Shaping a minibinder against a Pseudomonas type III secretion effector

The target is a type III secretion effector protein from Pseudomonas, or possibly one domain of it.

Target sequence: MAITLNVSYPPLSKQTDAYTIKNPQQVTNAFTITEASEAADTLKLGDQEKISQLKEFLKDYDMTSISTAELKKVGRRLFDDGMISERAFGMFISGDGASDANGRQTNTHVKFNGIALFNEQLEDTVAYFKTDPRISKRDGAMDHLQSMVEANQAINALAYFVKSTHSNLSVNERA

The site combines several helical faces with the target's N-terminal segment, a long loop from G97 to N107, and a short loop from R138 to G140. The binder is a 70-residue minibinder with an N-terminal loop followed by four helices.

Starting design: QYRIIYDPEFALDYASSSSDFIESKLAYLGALDYAEETGKEDKYISIIEERAKSGDPAAKEALKIYKERQ

Backbone model:
């Protein structure tokens, strides 16, 4: 009997309904970005014109209340503009990862906390790798983890710019 | 509800190592969807076709589903 290798993500839930403008604790993790220069560096933004274009694109998005369909659009823009790698784009394409038995994505307009979900997906994958030390040595395993780290960095940089667009009183920034 | 892996190298390895037909099929479909979104269809279709020829039933079914969508 072979052991089933299941990369299941938890069901969508309202883990972050207590989101606050001033750095909500439910979305604070190892990837939280509080400095404009760090957010810009993360997304490879070297000038104010590109930062302004990104902020305009993001004005109607909220990384703590976002759908799979929206993540795909955001990820497409980031990938096309060279702000994330091709593999990190895969996290945005997948969204919450939900599908039917034929691989069609389901519930693609249902909103969830994207920051919390990306972190949970990374933590679940790390936990999966710990179940058998040979998994991290398999083809693509470490690159997959790195892409999940990159996607977590990216969504937190996006969250920084969304907050700076919508809340002048909560953030000191140069961008 | 089922979950899909949208990282093609990891998905392909997961698919070949899993004894669960549905999980393996969905991992192949995730690799194909990623390939389509990134313009890498030729590479990943070729890999999955070779596995289907070698007798992997999940690869065969994933390719059938993928082609029916086209």
């Amino acid at each position: 009997m072979a052991i089933t290798l299941n990369v299941s993500y938890p069901p969508l839930s309202k883990q972050t309904d207590a989101y606050t403008i001033k750095n909500p604790q439910q979305v604070t993790n190892a990837f939280t970005i509080t400095e404009a220069s760090e957010a810009a560096d993360t997304l490879k933004l070297g000038d104010q014109e590109k930062i302004s274009q990104l902020k305009e694109f993001l004005k109607d998005y909220d990384m703590t209340s976002i759908s799979t369909a929206e993540l795909k659009k955001v990820g497409r823009r980031l990938f096309d503009d060279g702000m994330i790698s091709e593999r990190a784009f895969g996290m945005f394409i997948s969204g919450d990862g939900a599908s039917d038995a034929n691989g069609r994505q389901t519930n693609t307009h249902v909103k969830f906390n994207g920051i919390a979900l990306f972190n949970e997906q990374l933590e679940d994958t790390v936990a999966y790798f710990k179940t058998d030390p040979r998994i991290s040595k398999r083809d693509g395993a470490m690159d997959h983890l790195q892409s999940m780290v990159e996607a977590n960095q990216a969504i937190n940089a996006l969250a920084y710019f969304v907050k700076s667009t919508h809340s002048n009183l909560s953030v000191n920034e140069r961008a | 509800q089922y979950r899909i892996i949208y990282d093609p190298e990891f998905a392909l390895d997961y698919a070949s190592s899993s004894s669960d037909f549905i999980e393996s099929k969905l991992a192949y479909l995730g690799a194909l969807d990623y390939a389509e979104e990134t313009g890498k269809e030729d590479k990943y279709i070729s890999i999955i076709e070779e596995r289907a020829k070698s007798g992997d039933p999940a690869a065969k079914e994933a390719l059938k589903i993928y082609k029916e969508r086209q």

All structures and outcomes here are computed, and none has been checked by experiment. Each mutant is built from the best design so far, the incumbent, and compared with it.

Bearing D7->M and K25->E, the first mutant is predicted to bind less strongly. Binder D7, in the N-terminal loop, forms a salt bridge with target R87 and a hydrogen bond to target H144. Methionine lies against both and against target D143, but cannot replace those polar bonds. In helix 2, binder K25 donates a hydrogen bond to the backbone of target A101, which glutamate cannot do. The pose also shifts, and either edit could be responsible.

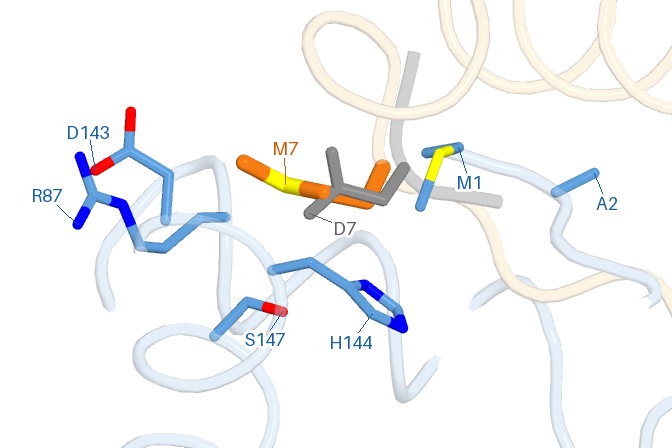
D7->M near target R87, D143 and H144, with the old side chain gray, the new one orange and target residues blue. Each close-up shows one of several predicted models, with close polar atoms joined by dashes; a bond that most other predictions lack is treated as absent in the text.

Given E23->I, the model expects greatly diminished binding. Binder E23, in helix 2, has no persistent target contact, whereas isoleucine rests against target V7. The added contact does not explain the loss. One possibility is that a side chain branched at its beta carbon suits this helix less well than glutamate.

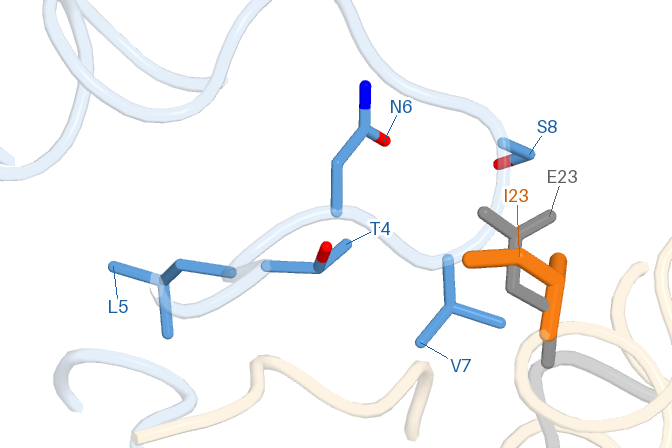
E23->I beside target residues T4 to S8.

For E23->L, predicted affinity declines from the incumbent's. Leucine only grazes target N6, while binder Y34 gains a hydrogen bond to target E86. Leucine suits helices and costs less than isoleucine, but since both lose, the position may prefer a polar or charged residue.

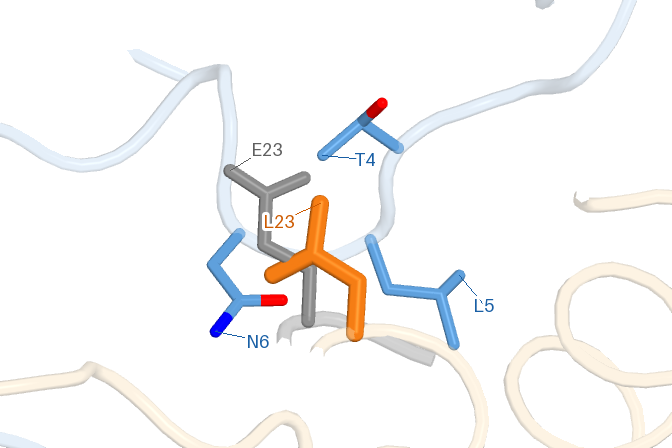
E23->L beside target T4, L5 and N6.

Following Y2->H and F10->T, the target is expected to be bound far worse. In the incumbent, binder Y2 pairs its backbone with target S99 and lies over target D100 and A101. Binder F10, in helix 1, nestles among target F129, A141 and H144. The mutant cannot be placed reliably on the target. Shrinking two aromatic side chains plausibly weakens two anchors, though their shares cannot be separated.

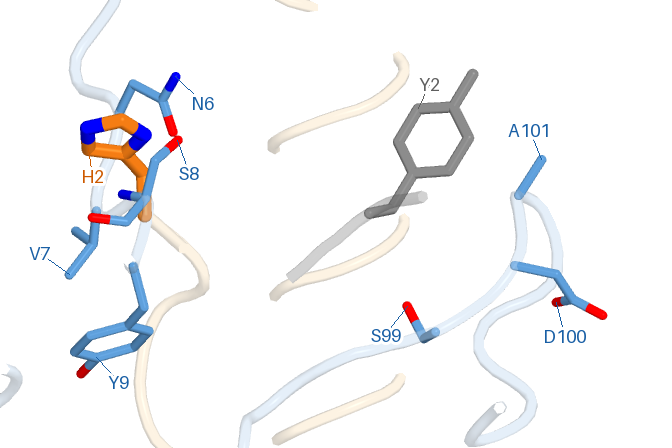
Y2->H near target S99, D100 and A101, with the mutant laid onto the earlier design's pose.

Under Q1->N and E37->A, modelled binding is much worse. Binder Q1 hydrogen-bonds to target T106. Binder E37, in helix 2, forms a salt bridge and a backbone hydrogen bond with target R76 and leans on target I93. Asparagine shortens the reach of the first, and alanine removes the charge of the second. Either could matter, but the mutant's position is too uncertain for its contacts to be read.

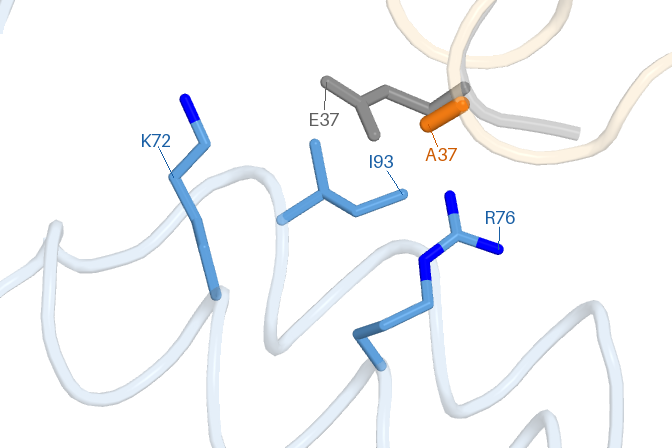
E37->A near target K72, R76 and I93.

With L26->M, the binder is predicted to hold the target less strongly. From helix 2, binder L26 lightly skims the target loop from S99 to G103, while methionine settles against target A101. The contacts do not account for the decline, although a more flexible side chain may cost more to hold in place.

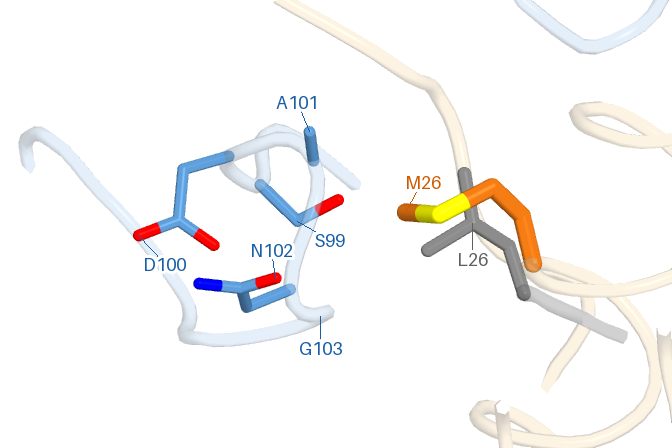
L26->M beside target residues S99 to G103.

Given I5->V, expected binding falls sharply. Neither side chain at this binder loop position keeps a lasting contact with the target. The missing methyl group may matter indirectly, perhaps by supporting the loop between binder I4, which pairs its backbone with target G97, and binder Y6, which lies against target I93 and S94.

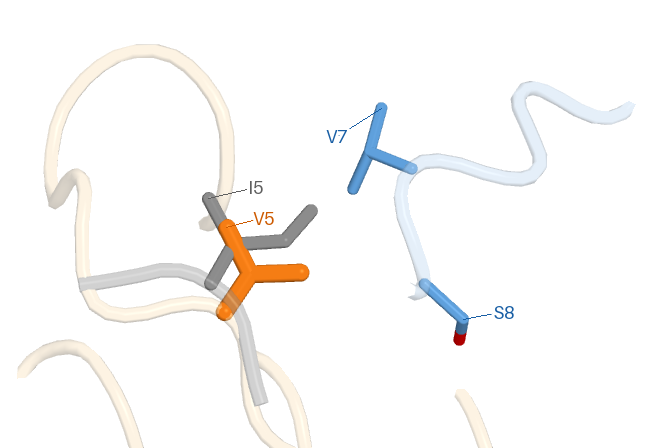
I5->V near target V7 and S8.

For S17->V, predicted affinity improves on the incumbent's. Binder S17, in helix 1, only brushes target L5 and R138, whereas valine sits firmly against R138. Arginine has a hydrocarbon stem beneath its charged tip, and a small nonpolar neighbor probably covers it better than serine does. This mutant becomes the incumbent.

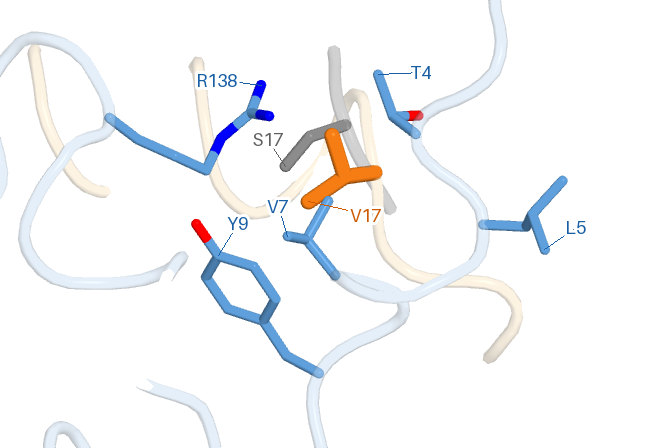
S17->V with target L5, V7, Y9 and R138.

Following E23->I in this new background, the target is predicted to be bound far worse. Here binder E23 has a glancing contact with target Y9, and isoleucine makes no sustained contact. The loss thus appears with or without a nonpolar contact, which suggests an effect on the binder's own helix or surface.

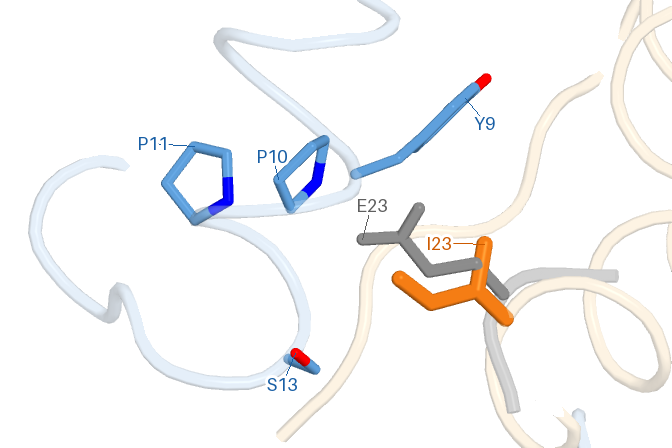
E23->I near target Y9, P10, P11 and S13.

Under F10->Y and Y14->E, computed binding is worse. Binder F10 now touches target Y9, F129, A141 and H144, but tyrosine retains only the last two. Binder Y14, also in helix 1, trades its contact with target Y9 for a glutamate salt bridge to target R138. The added hydroxyl at position 10 may fit poorly among nonpolar neighbors, though this pair alone cannot establish that.

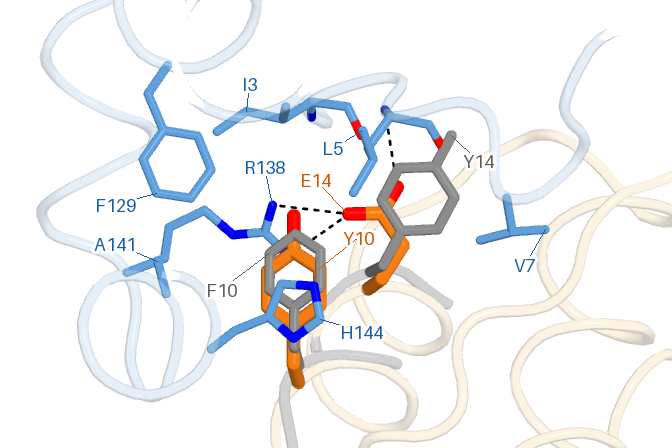
F10->Y and Y14->E with target F129, R138, A141 and H144.

Bearing D7->N, the binder is predicted to bind more strongly. It gives up the salt bridge to target R87 and the hydrogen bond to target H144, but stays against H144 and gains a hydrogen bond to target D143. An amide can donate to that carboxylate, which aspartate would tend to repel and methionine could only touch. Elsewhere, binder F10 reaches target G140, binder D13 approaches the like-charged target D139, and binder Y34 loses its bond to the backbone of target E86. The new incumbent carries S17->V and D7->N.

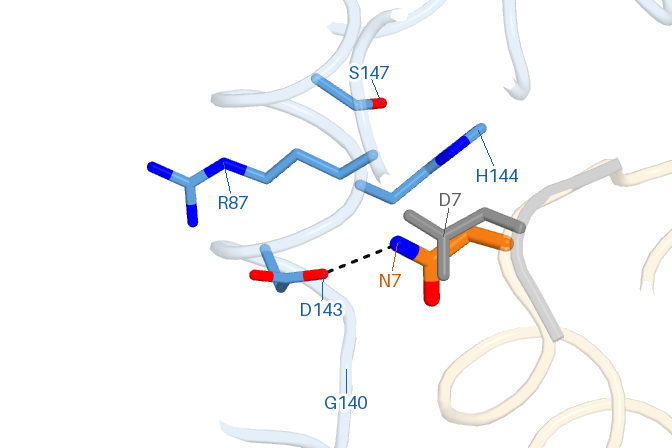
D7->N among target R87, G140, D143 and H144.

Given Y14->E and D20->N, the model expects essentially unaltered binding, so the incumbent stays. Binder position 14 again exchanges target Y9 for a salt bridge to target R138, while loop position 20 stays clear of the target with either residue. R138 gains contact with binder F10 and loses some with binder D13. These exchanges may roughly cancel. The result also points toward F10->Y as the cause of the earlier decline, although the backgrounds differ.

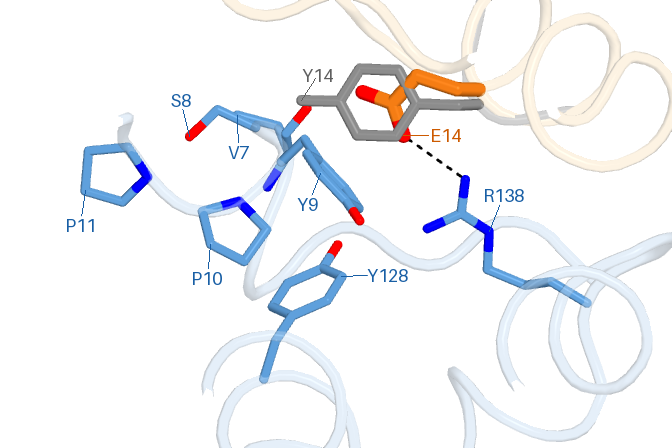
Y14->E near target Y9, Y128 and R138.

For Y2->M and R69->L, predicted affinity drops far below the incumbent's. Methionine keeps the binder's backbone pairing with target S99 but loses the ring's contacts with target D100 and A101. In helix 4, leucine removes the close approach of binder R69 to the like-charged target R104 and rests against that residue, yet forfeits a hydrogen bond to the backbone of target N102. Both mutants lacking Y2 fare badly, which suggests that its ring matters, but each carries a second edit.

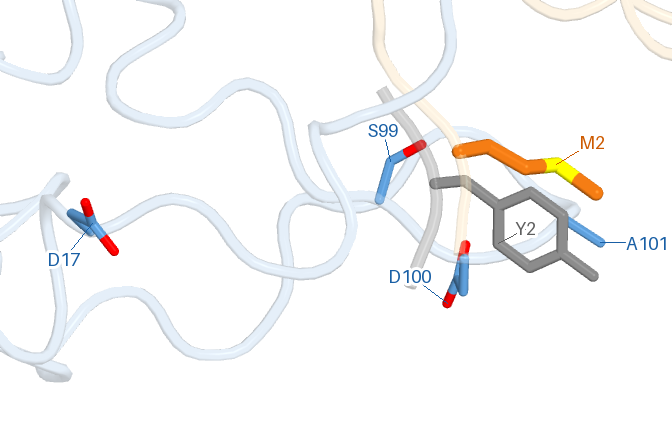
Y2->M beside target S99, D100 and A101.

Following I5->L, the target is expected to be bound about as well as by the incumbent, which is retained. Binder I5 makes faint contact with target H144, whereas leucine lies against target Y9, and binder D13 no longer crowds the charge of target D139. Since leucine is tolerated where valine was not, side-chain bulk may matter more than the exact branching.

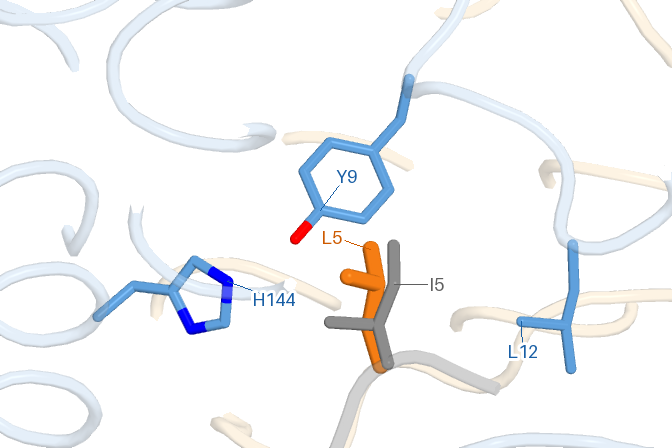
I5->L near target Y9, L12 and H144.

Under Y14->Q and I22->L, modelled binding is better. Glutamine at binder position 14 leaves target Y9 and only brushes target N6, V7 and R138. In helix 2, binder I22 has no regular target contact, but leucine reaches target A101. Target R138 again gains contact with binder F10 and loses some with binder D13. The new nonpolar contact is a plausible source of the gain, but neither edit is tested alone. Both are carried forward.

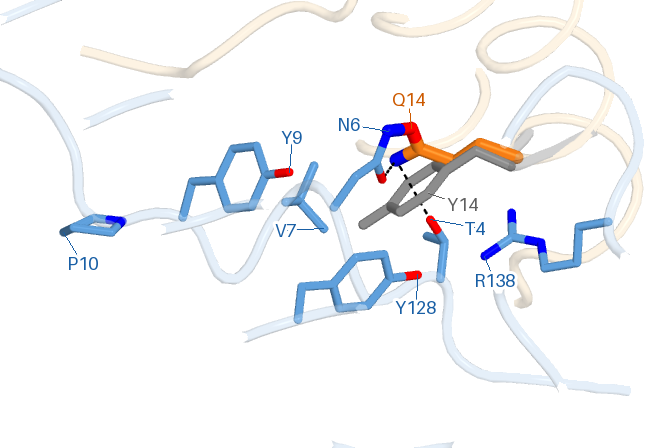
Y14->Q near target N6, V7, Y9 and R138.

This last mutant is the best design overall. It carries D7->N, Y14->Q, S17->V and I22->L, and is predicted to bind far better than the starting design, with a confidently modelled interface.

Final design: QYRIIYNPEFALDQASVSSDFLESKLAYLGALDYAEETGKEDKYISIIEERAKSGDPAAKEALKIYKERQ

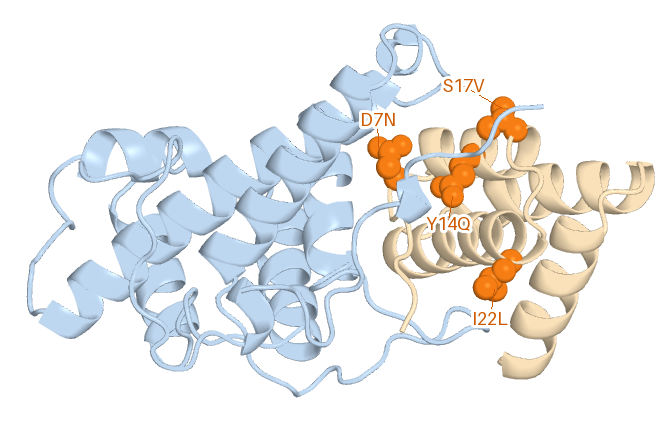
The final complex, with the target pale blue, the binder pale orange and side chains that differ from the start as orange spheres.

The predictions favor a binder that holds the target's long loop by backbone pairing, from binder Y2 to target S99 and binder I4 to target G97. Binder L22 and L26 supply nonpolar contact at target A101, while binder K25 and R69 donate hydrogen bonds to the loop's backbone. On the target's helices, acidic binder E37 meets K72 and R76, and basic binder K40 meets E86, though neither pairing is tested alone. The clearest predicted gains come from a neutral amide at binder position 7, facing target D143, and a small nonpolar residue at binder position 17, against target R138.

The predictions also favor keeping tyrosine at binder position 2 and phenylalanine at 10, on evidence from paired edits. They argue against valine at binder position 5, isoleucine or leucine at 23, and methionine at 26. An added nonpolar contact or salt bridge does not by itself ensure stronger predicted binding to this target.